Side-chain swaps in a minibinder against an Arhodomonas aquaeolei Nudix hydrolase

A tryptophan on a helix stands out in the binding site of this target, a Nudix hydrolase domain-containing protein from Arhodomonas aquaeolei. Around it lie several strands and loops rich in glycine, proline and arginine. The binder has 64 residues and three helices. Nothing here is measured, and all structures and effects on binding are a model's predictions.

Target sequence: MSTPGRFLGGVAALIENDAGHVLLMRRAAGRDYAPGVWECVTGRLQQGEGFETALHREVHEETGLTVTATALIGTSHFHRGPPSVHTELIGVIYRCRAADPDALRLSAEHDTARWTGTEAGLALAAGSHPAEVWLRRLLLRHRHGPDGTGFELG

Starting binder: HELTRKELTDVLHRETLENTYKQYGPDMTKEQFEKYAKDNYKFMERFLEKNGKDSEALHDSMPW

Folding the sequences together gives this model.
């Protein structure tokens, strides 16, 4: 029998405004990993948090927004960097609605943001980084809904 | 024996690329994967220079 695993927990939030556009943010140029790559809100659970507590905390920290979770879009399973027992993460991906989209204020982690329709979002994520591949998968799942192939996007 | 920093960089880089290819390769062109490979090697070098052999530590810049 194997020992039960230990994992980092995570959340991602695809946040909509009233027009149905989603919030994407560009990683600040000074960051070590994937500078300039577009992403949605993501973050790790702290000890003692459930997914929705972490969701609201991360969204507020990164964007200043208050959101309502409206759906689970999918899950993620990946390693944060080289594969190891300390980098393995499982997470859940929420669709959210912003209570006041105009209240957006970015943290220093991102240097710009846009509310985009799906096609414009896909164009922003058209590059070569694995995080961009993941974001394209997420945007397509958001647009088309479940397709019977499972919910784990990467 | 213990790996040099370069040997460790090469090993961790290769493992990361293999996992990336398995997970995302069907959605990447060869050119895209090759560009990512070059960028990831540079990232891994800087990371290990900064953090030594503690490759799991403190990557606050990483997604999630």
């Amino acid at each position: 029998m194997s020992t039960p695993g230990r994992f980092l927990g995570g959340v991602a939030a695809l946040i909509e405004n009233d027009a149905g556009h989603v919030l994407l943010m560009r990683r600040a140029a000074g960051r070590d990993y994937a500078p300039g790559v577009w992403e949605c809100v993501t973050g790790r659970l702290q000890q003692g948090e459930g997914f929705e507590t972490a969701l609201h905390r991360e969204v507020h920290e990164e964007t200043g927004l208050t959101v309502t979770a409206t759906a689970l879009i999918g899950t993620s399973h990946f390693h944060r960097g080289p594969p190891s027992v300390h980098t393995e993460l499982i997470g859940v991906i929420y669709r959210c609605r912003a209570a006041d989209p105009d209240a957006l204020r970015l943290s220093a982690e991102h240097d710009t943001a846009r509310w985009t329709g799906t096609e414009a979002g896909l164009a922003l994520a058209a590059g070569s980084h694995p995080a961009e591949v993941w974001l394209r998968r997420l945007l397509l799942r958001h647009r088309h809904g479940p397709d019977g192939t499972g919910f784990e996007l990467g | 024996h213990e790996l040099t920093r370069k040997e460790l960089t090469d090993v961790l880089h290769r493992e990361t690329l293999e996992n990336t290819y398995k997970q995302y390769g069907p959605d990447m062109t060869k050119e895209q994967f090759e560009k990512y490979a070059k960028d990831n090697y540079k990232f891994m070098e800087r990371f290990l220079e900064k953090n030594g052999k503690d490759s799991e530590a403190l990557h606050d810049s990483m997604p999630w």

At the start, binder helix 1 runs from the target's P82 and P83 to the helix bearing its W134. Helix 2 reaches target residues 127 to 130 and the D32–Y33 loop, while helix 3 and the tail approach the target's R44, R80 and strands. Every swap is in the binder, and each design is made from and compared with the incumbent, the best design so far.

Q32→H + E56→H is predicted to be strongly damaging. In the incumbent, Q32 on helix 2 hydrogen-bonds to the backbone of target G127 and rests against S128, while E56 on helix 3 lies against target H86. With the two histidines, the model cannot place the binder reliably. A ring may be unable to reproduce the flexible glutamine's hydrogen bond, but the swaps come together and neither can be singled out.

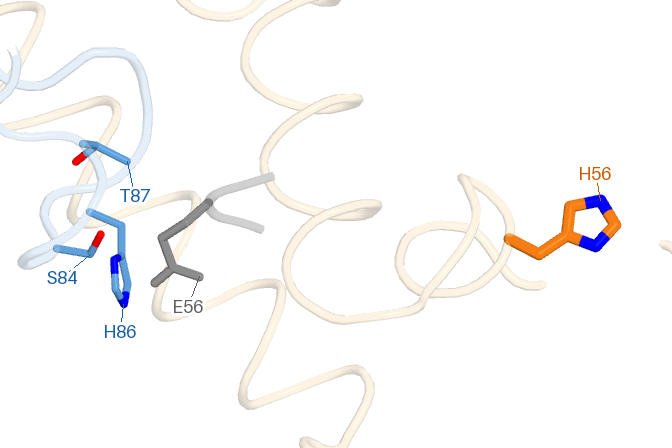
E56→H, laid onto the earlier pose near target S84, H86 and T87, with the old side chain gray, the new one orange and target residues blue. These views use one predicted model apiece and draw its polar contacts as dashes; a bond that most other predictions lack is treated as absent in the text.

Q23→V is predicted to be advantageous and becomes the incumbent. The glutamine, on helix 1, hydrogen-bonds to the backbone of target H77. Valine gives up that bond but keeps the contact with target G154 and the main-chain hydrogen bond to R137, while binder D27 loses touch with target V133. The lost contacts do not explain the gain, although a compact nonpolar group may fit here with less cost in shed water than a long amide.

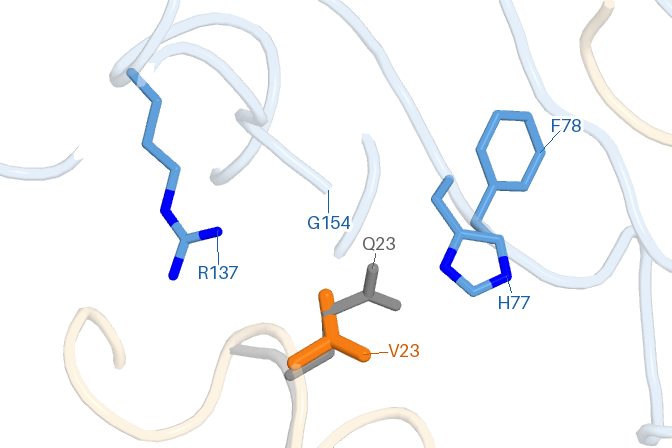
Q23→V with target H77, F78, R137 and G154.

For P63→G the predicted effect is positive, and the glycine is carried forward. The tail proline lies against target Y33 and makes a backbone hydrogen bond to R80, whereas glycine only grazes Y33 and F78. Nearby, binder D60 shows a salt bridge to target R44 and gains a backbone bond to R80, while binder S61 loses its bond to target R27 and M62 its packing with R80. Removing proline's rigid ring plausibly lets the tail settle more comfortably.

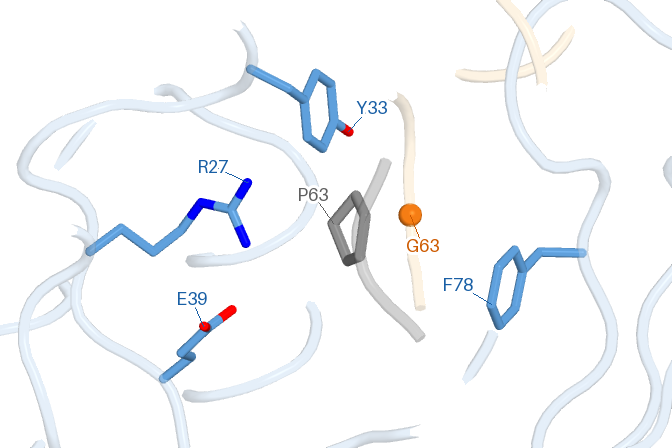
P63→G with target R27, Y33, E39 and F78.

F43→N has a large negative predicted effect. The phenylalanine projects from helix 2 onto target D32 and Y33, and with asparagine no dependable binding arrangement emerges. A small polar amide is probably a poor substitute for a broad nonpolar face against this loop.

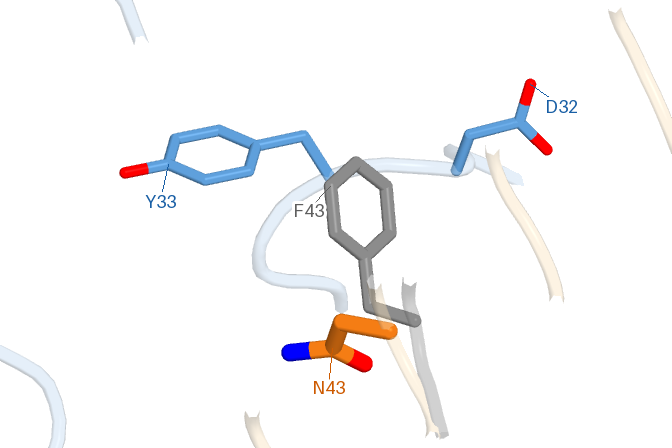
F43→N, laid onto the earlier pose beside target D32 and Y33.

F43→L is likewise predicted to be highly damaging. Leucine still meets target Y33 but loses D32, and the binder shifts on the target. Taken with the asparagine result, this suggests that hydrophobicity alone is insufficient and that the size and flat shape of the ring matter.

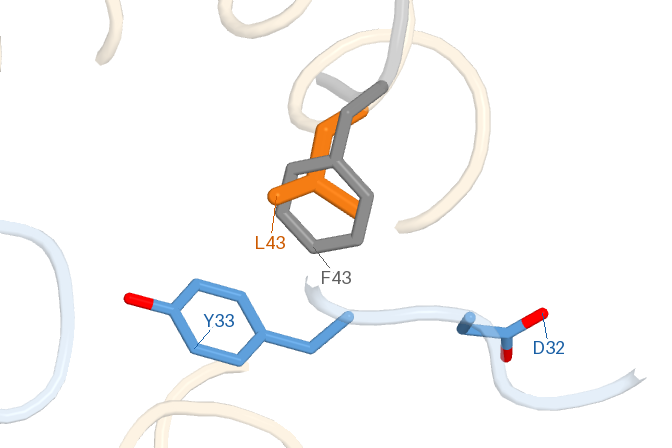
F43→L beside target D32 and Y33.

With S55→P + H59→Y, both in helix 3, the predicted effect is positive, and the pair joins the incumbent. Position 55 has no consistent target contact before or after. Y59 retains the histidine's backbone bond to target R80 and its contact with T87, and also reaches P82. Binder T16 now meets target G81, and binder M62 regains its packing with R80. Aromatic rings stack well on proline, which makes the tyrosine an attractive explanation, but P55 could contribute by shaping the helix.

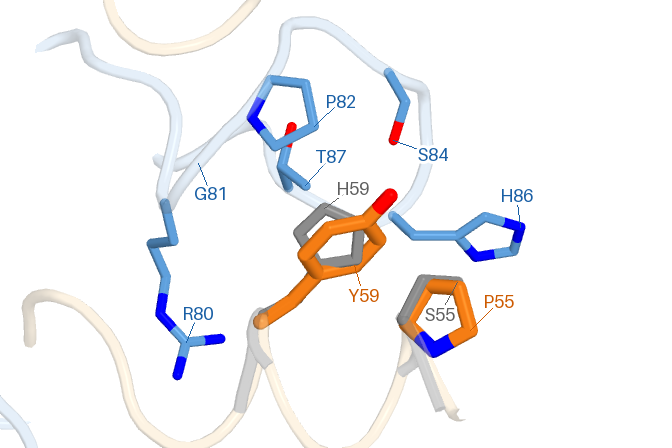
S55→P + H59→Y with target R80, G81, P82, S84, H86 and T87.

L12→K + T20→I + F43→Y is predicted to be severely damaging. On helix 1, L12 brushes target P82 and T20 lies against target P130, while F43 covers the target's D32–Y33 loop. The variant has no trustworthy placement. Position 43 is already sensitive, so even an added hydroxyl is suspect, but the new charge at 12 or the extra bulk at 20 could also be responsible.

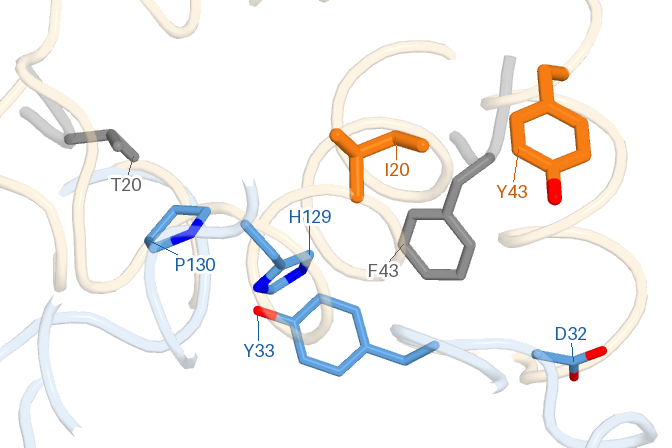
T20→I and F43→Y, laid onto the earlier pose with target D32, Y33, H129 and P130.

The predicted effect of M28→A + K35→E + M62→T is strongly negative. M28, in the loop after helix 1, contacts target V133, and K35 on helix 2 contacts target S128. In the tail, M62 lies against target Y33, R80 and G81 and bonds to R80 through its backbone. The model no longer settles on a complex. Shortening both methionines probably removes useful nonpolar packing, though their role cannot be separated from the charge reversal.

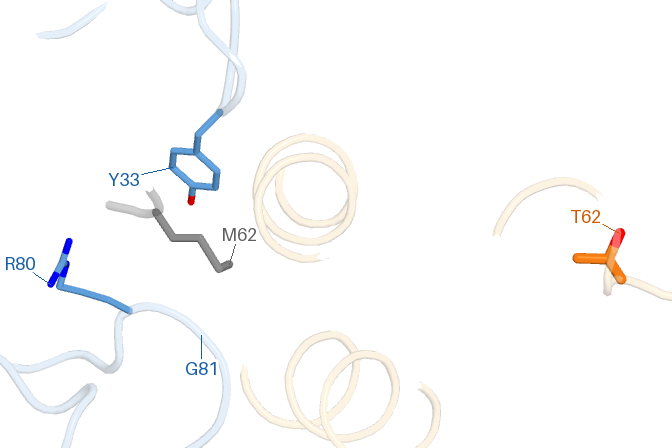
M62→T, laid onto the earlier pose with target Y33, R80 and G81.

N19→S + L48→F + N51→H is predicted to be advantageous, and all three swaps are kept. On helix 1, S19 preserves the asparagine's contact with target P83 and adds a hydrogen bond to the backbone of G81. On helix 2, H51 hydrogen-bonds to target D32, where the asparagine had no lasting contact. Position 48 stays clear of the target, and binder Y24 loses its contact with target R137. A short hydroxyl suits an exposed loop backbone and histidine suits a carboxylate, so the new bonds may account for the gain, but no swap is tested alone.

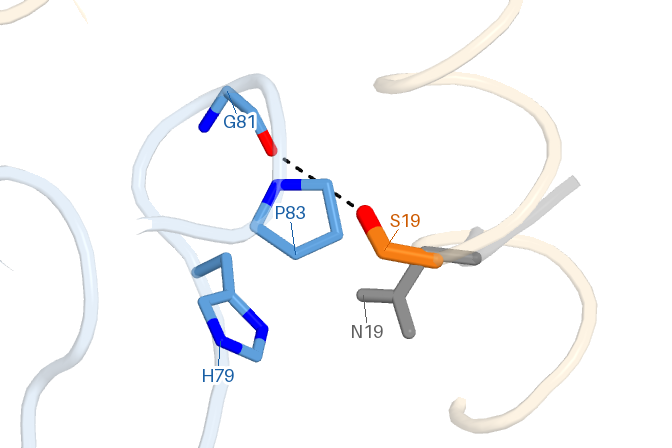
N19→S with target H79, G81 and P83.

W64→L is predicted to be damaging. The binder's terminal tryptophan fills a pocket formed by target G10, V11, A12, T42, G43, S76, F78, L89 and W134, with a backbone bond to R44. Leucine reaches only T42, F78 and L89 and loses that bond. Binder D60 trades its backbone bond to target R80 for a salt bridge. Small residues line much of the pocket, leaving room that an indole apparently fills better than leucine does.

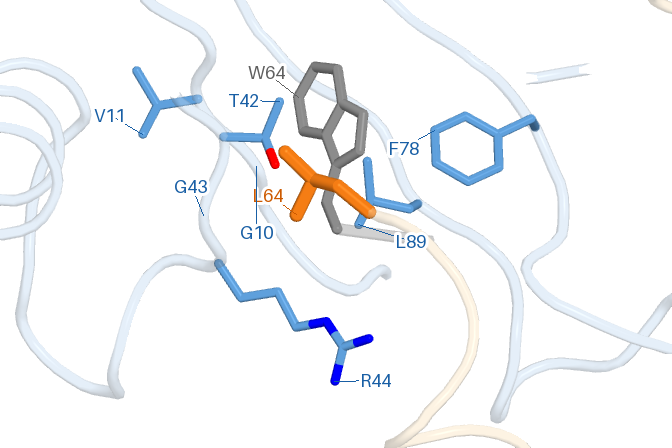
W64→L with target G10, V11, T42, G43, R44, F78 and L89.

E56→F is predicted to be tolerated, with no clear change, so the incumbent stands. The glutamate by now only skims target H86, and phenylalanine sits more fully against it. The added contact brings no evident benefit, suggesting that this position is peripheral.

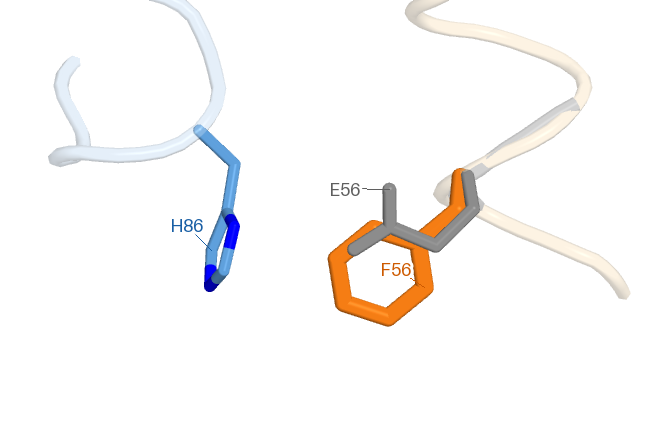
E56→F beside target H86.

For E15→G + E56→R the predicted effect is about neutral, and neither swap is adopted. E15 on helix 1 lies against target P82, whereas glycine makes only glancing contact with G81, P82 and P83. R56 stays as loosely associated with target H86 as the glutamate. Binder S19 gains contact with target H79, while binder D60 and M62 lose their backbone bonds to R80. Neither glutamate seems essential. The latitude at 56 also casts suspicion on Q32→H in the earlier histidine pair, without proving it responsible.

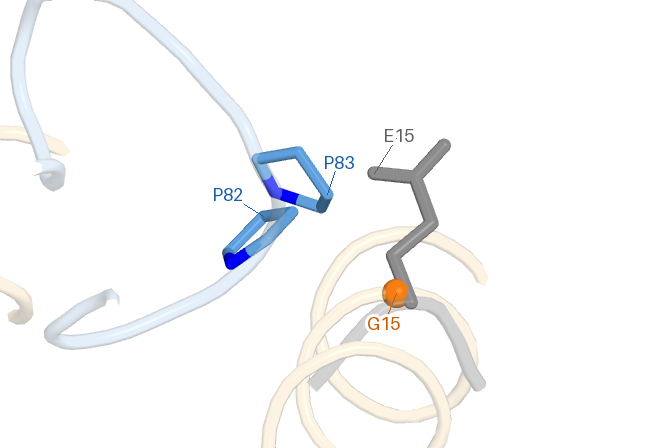
E15→G beside target P82 and P83.

L12→F + Y59→D is predicted to be very damaging. Phenylalanine touches target P82 as the leucine does. D59 keeps the backbone bond to target R80 and adds a salt bridge to it, but gives up the tyrosine's packing with P82 and T87. Binder F47 loses target D32 and binder D60 loses its backbone bonds to target R44 and R80, although binder Y24 regains R137. The likely reading is that a charge pair cannot replace the ring at 59, with the caveat that F12 may share the blame.

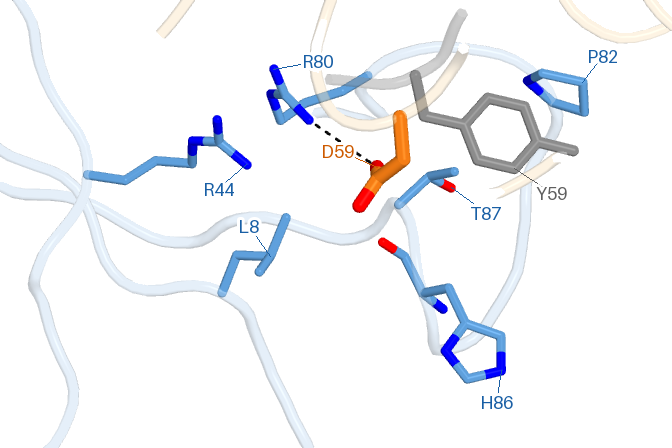
Y59→D with target L8, R44, R80, P82, H86 and T87.

K35→N + S61→V + W64→S has a negative predicted effect. N35 loosens the contact with target S128. Position 61, at the end of helix 3, touches target Y33 and R80 lightly with either residue and loses its slight contact with R27. S64 leaves the pocket vacant and makes only a backbone bond to target R27. Binder Y59 gains target H86, but binder F47 and H51 lose target D32, and D60 loses its backbone bond to target R44. The empty pocket is a plausible cause, consistent with W64→L, though the other swaps may contribute.

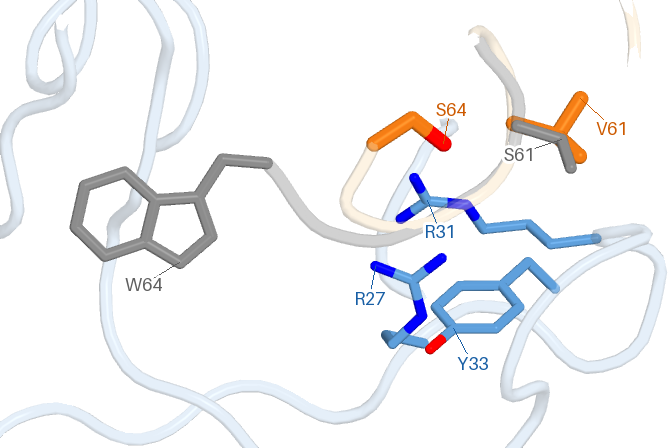
S61→V and W64→S with target R27, R31 and Y33, the old binder laid onto the new pose.

Y24→E + Y36→S + F47→L is predicted to be deeply damaging. Y24 on helix 1 nestles among target P130, V133, W134 and G154. On helix 2, Y36 covers target H129 and P130, and F47 meets target D32. Without these rings, the binder's position becomes uncertain. A carboxylate seems ill suited to the largely nonpolar patch around Y24, but the loss cannot be divided among the swaps.

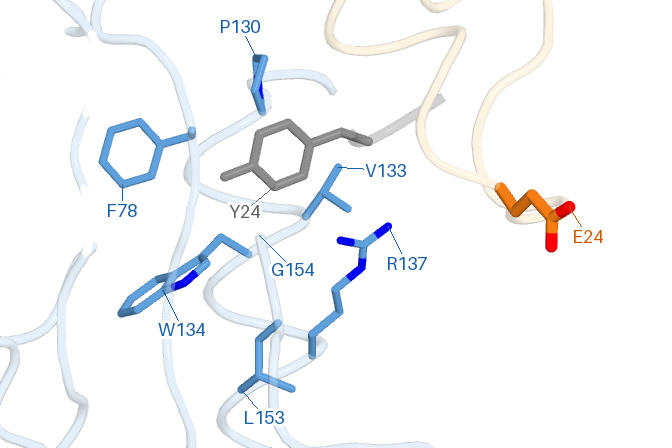
Y24→E, laid onto the earlier pose with target F78, P130, V133, W134, R137, L153 and G154.

For F43→T + M62→W the predicted effect is sharply negative. Threonine loses target Y33 and scarcely reaches D32, whereas W62 maintains the methionine's contacts with target Y33, R80 and G81, including the backbone bond. The earlier single swaps point to the missing phenylalanine as the likelier cause, leaving the merit of W62 unknown.

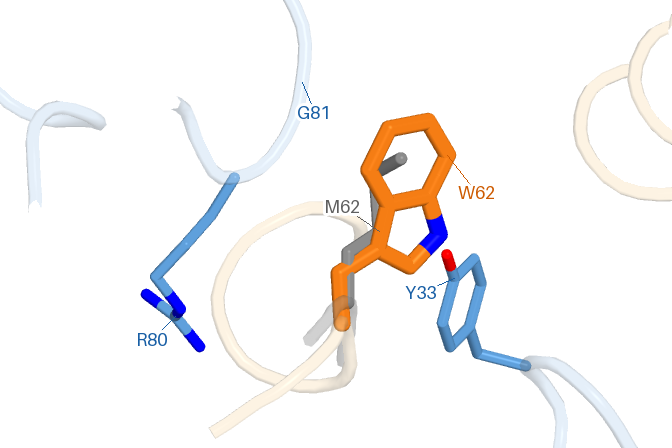
M62→W with target Y33, R80 and G81.

T20→F + Q32→I + F47→K is predicted to be heavily damaging. In the incumbent, these residues contact target P130, S128 and D32, respectively, and the variant yields no credible docked structure. Phenylalanine may crowd position 20, isoleucine removes a polar group beside a polar loop, and lysine replaces a ring. Each position has changed in an earlier unfavorable design, but never alone.

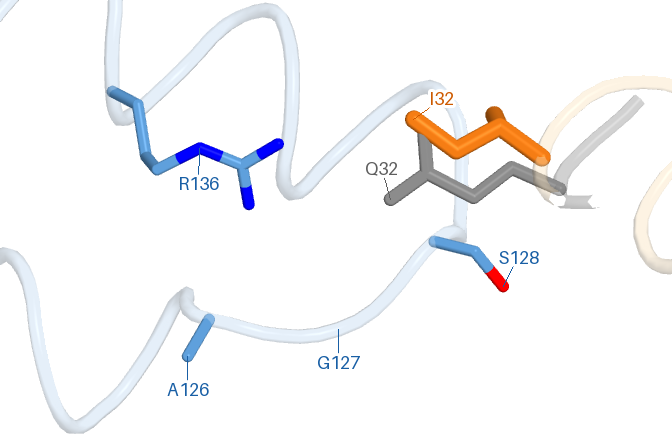
Q32→I with target A126, G127, S128 and R136.

The best design overall carries N19→S + Q23→V + L48→F + N51→H + S55→P + H59→Y + P63→G. It is predicted to be far better than the starting binder, and its interface is modelled with confidence.

Final binder: HELTRKELTDVLHRETLESTYKVYGPDMTKEQFEKYAKDNYKFMERFFEKHGKDPEALYDSMGW

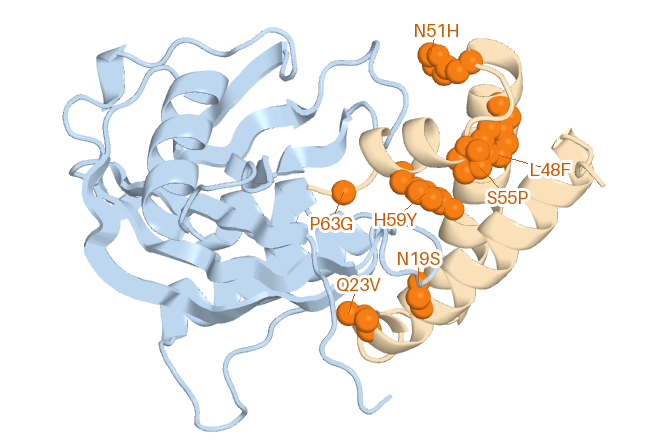
The final complex, with the target pale blue, the binder pale orange and side chains that differ from the start shown as orange spheres.

The predictions favor a binder that presents aromatic rings to several separate patches of this target. Single swaps support phenylalanine at binder position 43, against target D32 and Y33, and tryptophan at 64, in the pocket between the strands and target W134. Combined swaps give less direct support to tyrosine at 59 against target P82 and T87, tyrosines at 24 and 36 around target P130, phenylalanine at 47, and methionines at 28 and 62.

Around these anchors, the predictions favor a compact valine at 23 and a flexible glycine at 63. The modelled interface also pairs binder S19 with the backbone of target G81, binder K50 and H51 with target D32, and binder D27 and D60 with target R137 and R44, respectively. Positions 15 and 56 appear permissive, while changes at 20 and 32 warrant caution. The predictions mainly discourage replacing the anchoring rings with smaller or charged side chains, even where a new salt bridge appears.